Tuning a minibinder against a Nocardioides zeae oxidoreductase

The target was a PPOX class F420-dependent oxidoreductase from Nocardioides zeae, and the binder was a helical protein of 77 residues.

Target sequence: MAPTTPASPPVADEKYVVLTTFTKDGRPKPTPVWIVPFEGAAAVWTVRDSWKVKRVRASGRVQVQGSDVRGKRTHGPTYAGVGRLLDDETSARVAREVVRKYGLFGRLTVLGSRLRRGGAGTVGILLEVERAEG

Starting design: SQEEEIKELLKDFKEALKAAREGDPDKKDSVLLLAAELLEKAFNYYVDQVENGGDEEKAEELLKMAMRAQFIAVFGV

Co-folded model of the target and the binder:
């Protein structure tokens, strides 16, 4: 219910996160991505032609945690829940939030990628996650 | 140092790029993130060296490498 979750989880404010998606047999696959607060939840922006997108399409199970740009050193609590691929129009709104959050160099990356790959070459993943008991 | 951090980012970028090209498409996002971080750090280092009379030639060299990395990340992967 929208009134009971008015604020995005704190992990959405991280500069980088490691997004863990899972294979069909449950093996974790961590990858670093950009993240933004988005409509009371969090969203990540990613290249559509990737295994993480296929894994989210097949299974919505995700985990996310703050990290360095490499996704190797993590910090803060782990958040777990469900990821959903967003349609092109909503994904464009996620990309706009990434441009707002990541400054000049993020703008160059997002806009350049959209120019090169088209809007459909990237996709947003909505993360409906909560802090895992830790 | 800023210079050492930039060189480490460049190394990590090259490793991610190789992995992405060798068939790990999950590394495509790493290439983009690293290229953006590398460019930001190299640009700030260049501005700092110019404004404070530092080693502008070295900083320019690193910035050019970062600019090439950004181009590769956007158009080459």
């Amino acid at each position: 219910m929208a009134p009971t979750t008015p604020a995005s989880p704190p992990v959405a404010d991280e500069k980088y996160v490691v997004l863990t998606t899972f294979t069909k047999d449950g093996r974790p696959k961590p990858t670093p991505v950009w993240i933004v607060p988005f409509e009371g939840a969090a969203a990540v922006w990613t290249v559509r032609d990737s295994w993480k997108v296929k894994r989210v399409r097949a299974s919505g199970r995700v985990q996310v945690q703050g990290s360095d740009v490499r996704g190797k050193r993590t910090h803060g609590p782990t958040y777990a829940g469900v990821g959903r691929l967003l349609d092109d129009e909503t994904s464009a709104r996620v990309a706009r939030e990434v441009v707002r959050k990541y400054g000049l160099f993020g703008r160059l990356t997002v806009l350049g990628s959209r120019l090169r790959r088209g809007g459909a070459g990237t996709v947003g993943i909505l993360l409906e996650v909560e802090r895992a008991e830790g | 140092s800023q210079e050492e951090e930039i060189k480490e980012l460049l190394k990590d970028f090259k490793e991610a790029l190789k992995a992405a090209r060798e068939g790990d498409p999950d590394k495509k996002d790493s290439v983009l993130l690293l290229a953006a971080e590398l460019l930001e750090k190299a640009f700030n280092y260049y501005v700092d060296q110019v404004e404070n009379g530092g080693d502008e030639e070295k900083a320019e060299e690193l910035l050019k490498m970062a600019m090439r990395a950004q181009f590769i990340a956007v158009f080459g992967v």

The binder's second helix made most of the contacts, lying across the target's strands around Tyr16, Trp34 and Val47. Its third helix met the target helix carrying Thr109, while its first reached the target's Arg70. All structures and binding changes here are a computer model's forecasts, not laboratory observations. Each step made swaps in the template, the best design up to that point.

1. The binder received serine in place of Asp29 and histidine in place of Glu37. Asp29 had hydrogen bonded to the target's Thr46 and Val47 backbone and formed a salt bridge with Lys52; Glu37 had touched the target's Lys15, Tyr16 and Val69. The design ranked worse. Ser29 kept only a hydrogen bond to Lys52, and His37 lost the salt bridge to Lys15. Removing acids beside lysines was probably costly, though neither swap was tested alone.

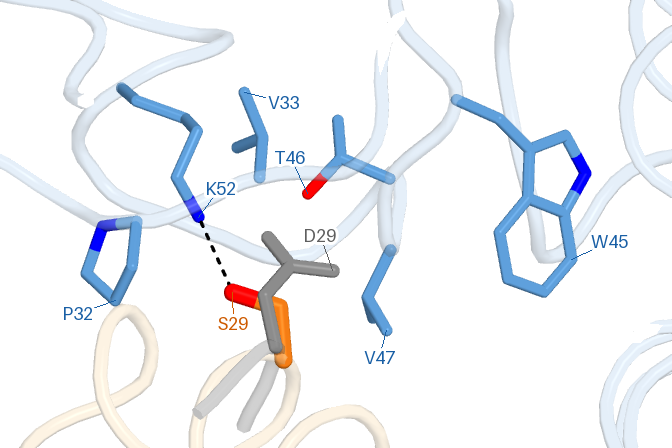
Serine replacing Asp29 near the target's Thr46, Val47 and Lys52, with the old side chain gray, the new one orange and target residues blue. Only one of the repeated predictions is pictured each time, with dashes for its possible hydrogen bonds; some don't hold up in repeat predictions, and the text doesn't count them.

2. Alanine went in place of Leu33, and lysine in place of Glu40. The leucine had nestled against the target's Tyr16, Pro32, Val33 and Trp34, and the glutamate had met its Lys15 and Phe105. Predicted binding was far weaker, and the model could not place the binder reliably. Alanine may have left a hydrophobic hollow unfilled, while lysine may have repelled Lys15.

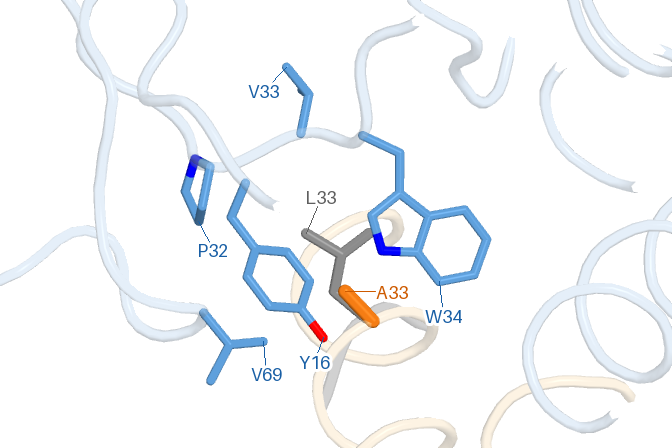
Alanine replacing Leu33, with the target's Tyr16, Pro32, Val33 and Trp34.

3. This step put leucine in place of Lys58, a third-helix residue with no lasting target contact. The ranking hardly moved, and the template stayed. The leucine made no lasting contact either, although the backbone of the binder's Val74 gained a hydrogen bond to the target's Arg116.

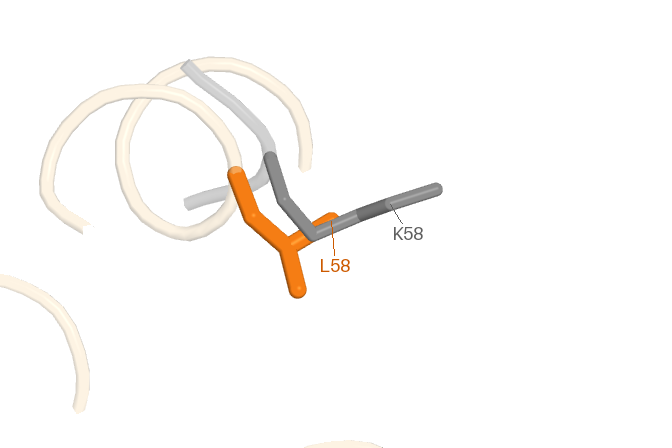
Leucine replacing Lys58, with no target residue close enough to draw.

4. Isoleucine went in place of both Leu9, which had grazed the target's Val69 and Arg70, and Leu33, which had sat beside its Tyr16 and Trp34. The pair underperformed in silico. Ile9 had no persistent contact, and Ile33 lost the target's Pro32 while keeping its other neighbours. Either change in shape could have been responsible.

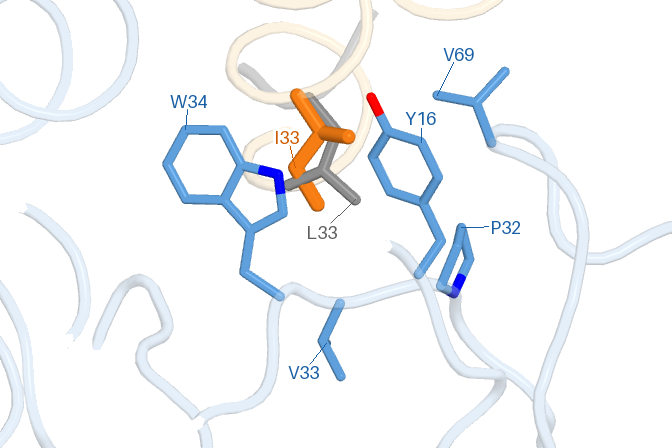
Isoleucine replacing Leu33, with the target's Tyr16, Pro32, Val33 and Trp34.

5. Next came aspartate in place of Phe43, which had leaned on the target's Phe105, and phenylalanine in place of Gln70, which had hydrogen bonded to its Thr109. This design came out behind in the prediction. Asp43 still touched Phe105, but a charged group is a poor substitute for a ring there. Phe70 lay against the target's Leu108 and Thr109 without the hydrogen bond, another possible cost.

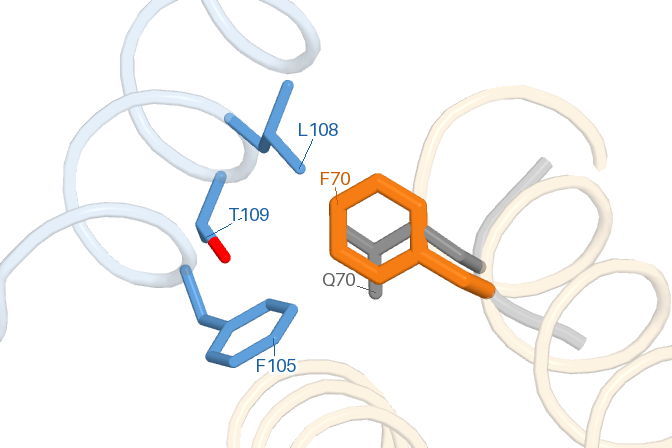
Phenylalanine replacing Gln70, with the target's Phe105, Leu108 and Thr109.

6. The swap was isoleucine in place of Lys28, which had rested on the target's Val47 and paired with its Asp49. Predicted binding was essentially unchanged, so the lysine stayed. Ile28 kept the Val47 contact, suggesting that the salt bridge was dispensable or that a greasier side chain made up for it.

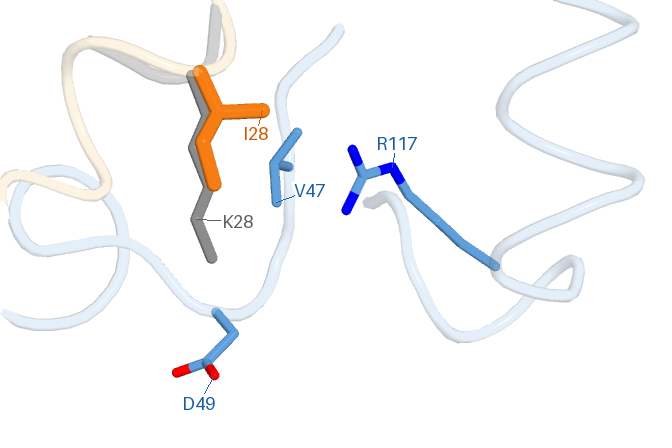
Isoleucine replacing Lys28, with the target's Val47, Asp49 and Arg117.

7. Glutamine went in place of Asp26. The aspartate had touched the target's Thr31, hydrogen bonded to the backbone of Trp51 and Lys52, and formed salt bridges with Lys52 and Arg55. The variant ranked far worse, with no trustworthy bound arrangement. A longer, neutral side chain probably could not serve a site offering backbone NH groups and positive charge so close together.

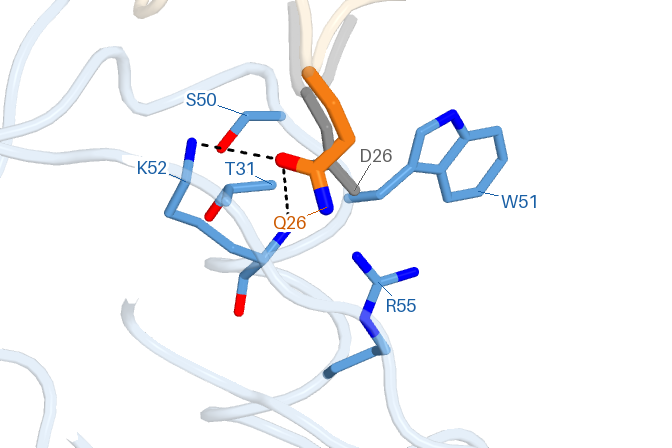
Glutamine replacing Asp26, with the target's Trp51, Lys52 and Arg55.

8. The binder took phenylalanine in place of Leu33, from the patch around the target's Trp34, and tyrosine in place of Gln70, the partner of the target's Thr109. Together they were expected to hurt badly, and the binder's position became uncertain. Crowding by a ring was plausible, but the loss could not be assigned to either one.

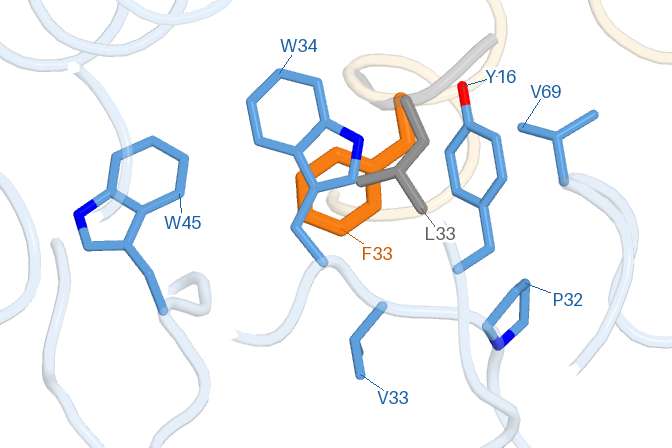
Phenylalanine replacing Leu33, with the target's Tyr16, Trp34 and Trp45.

9. Valine went in place of Leu9, at the fringe of the target's Val69 and Arg70. The design was predicted to bind more weakly. Val9 made no regular contact, but so faint a loss hardly explained the result. Valine, smaller and less suited to helices, may have unsettled the binder itself.

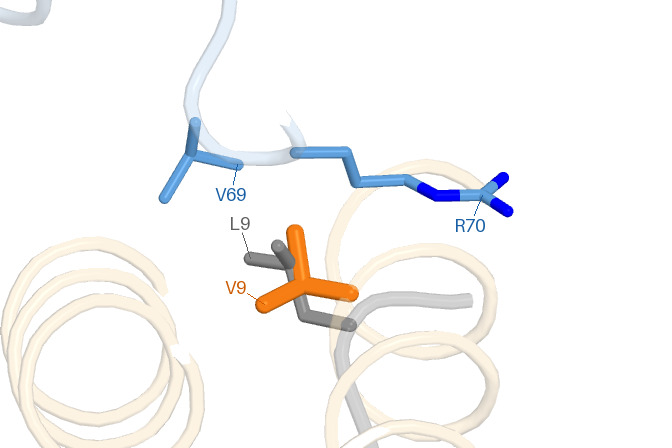
Valine replacing Leu9, with the target's Val69 and Arg70.

10. This step paired asparagine in place of Leu33 with isoleucine in place of Glu40. The old residues had touched the target's Trp34 patch and its Lys15 and Phe105, respectively. The design fell far behind in the prediction, and no dependable complex emerged. Burying a polar amide, losing a salt bridge, or both could have accounted for that.

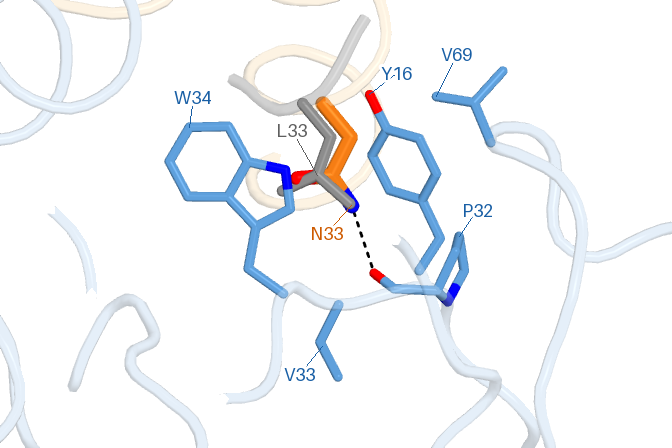
Asparagine replacing Leu33, with the target's Tyr16, Pro32, Val33 and Trp34.

11. Histidine went in place of Gln70, which had hydrogen bonded to the target's Thr109, and asparagine in place of the terminal Val77, which had brushed its Arg117. The design outperformed the template in silico and replaced it. His70 kept the hydrogen bond and added packing against the target's Leu108, as a small polar ring can. The Asn77 backbone hydrogen bonded to Arg117, though the binder's Lys28 now sat near that like charge. Either swap might have supplied the gain.

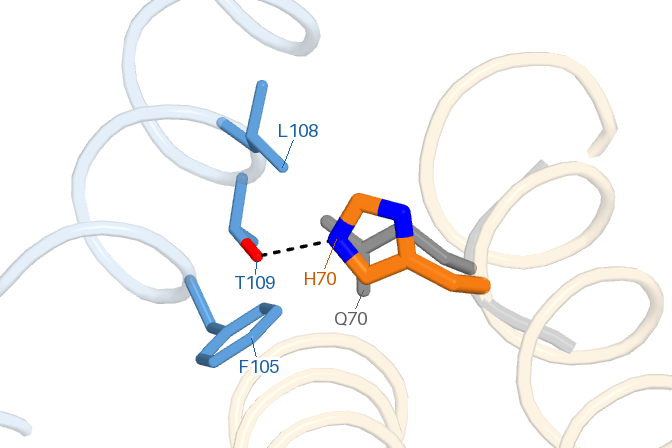
Histidine replacing Gln70, with the target's Phe105, Leu108 and Thr109.

12. Alanine went in place of Leu38, a second-helix residue without lasting target contact. The change was expected to help, and it joined His70 and Asn77 in the template. Ala38 made no lasting contact either, and the binder's Asp29 stopped packing against the target's Val47. The contacts did not explain the improvement.

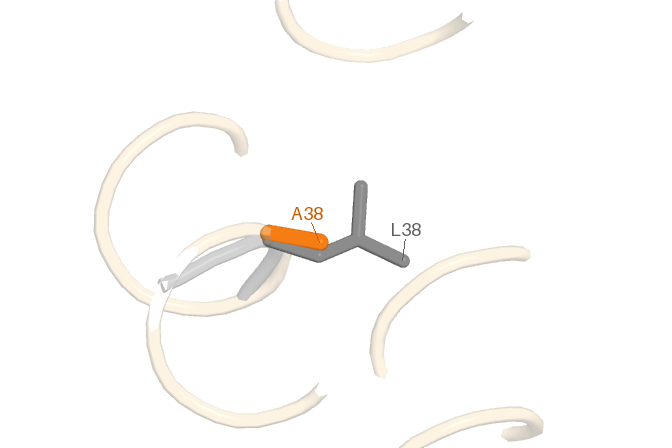
Alanine replacing Leu38, with no target residue close enough to draw.

13. Isoleucine in place of Leu33 returned, now alone, against the target's Tyr16, Pro32, Val33 and Trp34. It ranked about level with the template and was not kept. Ile33 held all those contacts and also reached the target's Val69, as did the binder's Glu37. A hydrophobic side chain of equal size seemed acceptable, hinting that Ile9 had been the trouble in step 4, although the template had since changed.

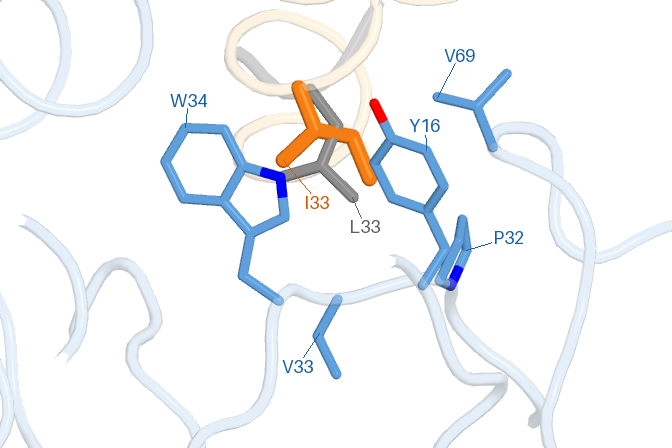
Isoleucine replacing Leu33, with the target's Tyr16, Pro32, Trp34 and Val69.

14. The swaps were glutamate in place of Lys11, which had no lasting target contact, and valine in place of Leu33, beside the target's Tyr16 and Trp34. The result ranked worse. Glu11 stayed off the interface, and Val33 touched only the target's Trp34 and Val69. Valine was probably too short for the patch, though the charge reversal could also have mattered.

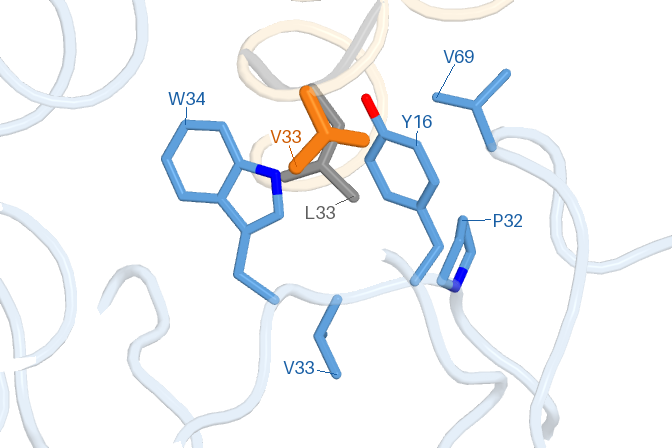
Valine replacing Leu33, with the target's Tyr16, Pro32, Trp34 and Val69.

15. Serine went in place of Lys14, a first-helix residue with no persistent target contact. The prediction showed little difference, and the template stood. Ser14 found no partner either, consistent with a position outside the interface.

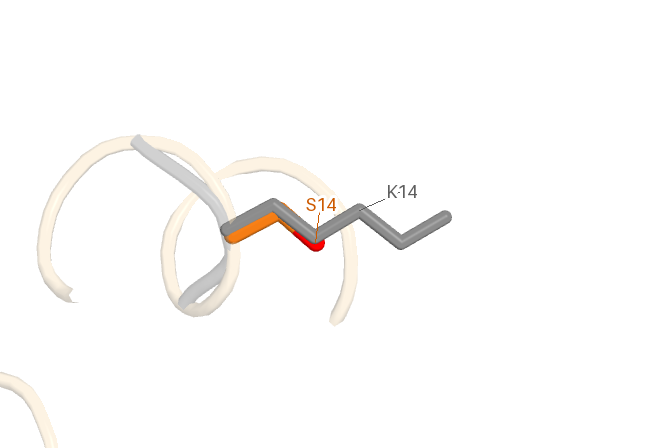
Serine replacing Lys14, with no target residue close enough to draw.

16. The binder received threonine in place of Asp26, which had engaged the target's Thr31, Trp51, Lys52 and Arg55. It was predicted to bind much more weakly. Thr26 merely skimmed Trp51, and the binder's Leu32 lost the target's Trp45. As with glutamine, a neutral polar group apparently could not stand in for the carboxylate.

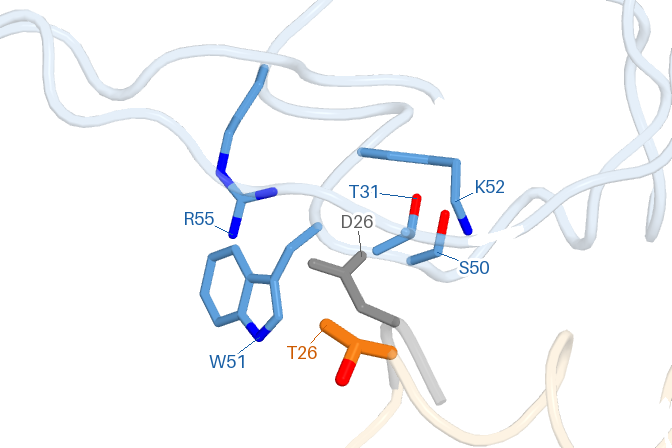
Threonine replacing Asp26, with the target's Trp51, Lys52 and Arg55.

17. Valine went in place of Leu33, on the target's Trp34 patch, and isoleucine in place of Val74, which had touched its Gly112 and made a backbone hydrogen bond to Arg117. The design underperformed by a wide margin in silico. The new valine again reached only Trp34 and Val69, while Ile74 kept Gly112 but lost the hydrogen bond. The drop exceeded that of step 14, so extra bulk at position 74 may have added to the cost.

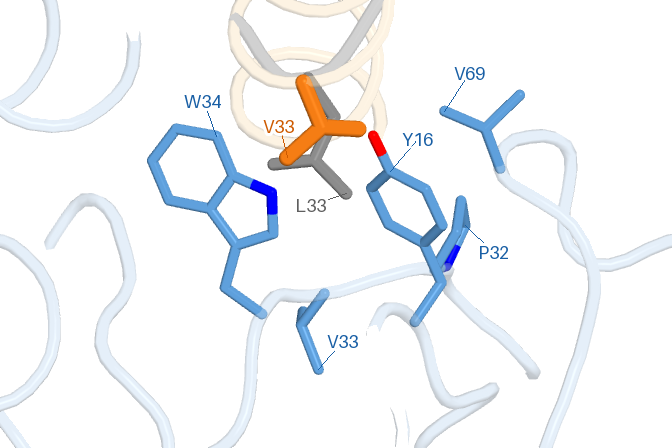
Valine replacing Leu33, with the target's Tyr16, Val33, Trp34 and Val69.

The best design was the template from step 12, carrying Ala38, His70 and Asn77. It ranked better than the start, and its interface was predicted with confidence.

Final design: SQEEEIKELLKDFKEALKAAREGDPDKKDSVLLLAAEALEKAFNYYVDQVENGGDEEKAEELLKMAMRAHFIAVFGN

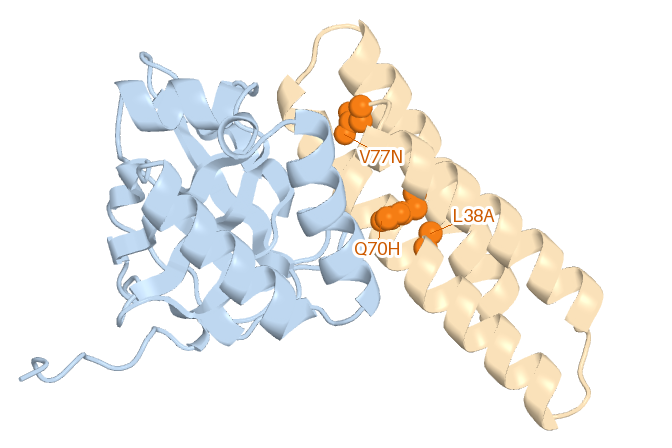
The final complex, with the target pale blue, the binder pale orange and side chains that differ from the start as orange spheres.

For this target, the predictions favored a second helix with both acidic and hydrophobic anchors. The clearest case was aspartate at binder position 26, facing the target's Lys52, Arg55 and nearby backbone, where neutral replacements cost heavily. Position 33 suited leucine or isoleucine against the target's Tyr16, Pro32, Val33 and Trp34. Every design with a smaller, polar or aromatic residue there ranked worse, although each carried a second swap.

Paired swaps also supported, less directly, keeping the binder's Asp29 by the target's Lys52, Glu37 and Glu40 by its Lys15, and Phe43 by its Phe105. Toward the binder's C terminus, the predictions favored His70 beside the target's Leu108 and Thr109, together with Val74 and Asn77 near its Arg117. Away from the main contacts, they preferred leucine at position 9 and alanine at 38. They argued against removing the acids that face the target's positive charges, underfilling its hydrophobic patch and, more tentatively, putting large aromatic rings at position 70.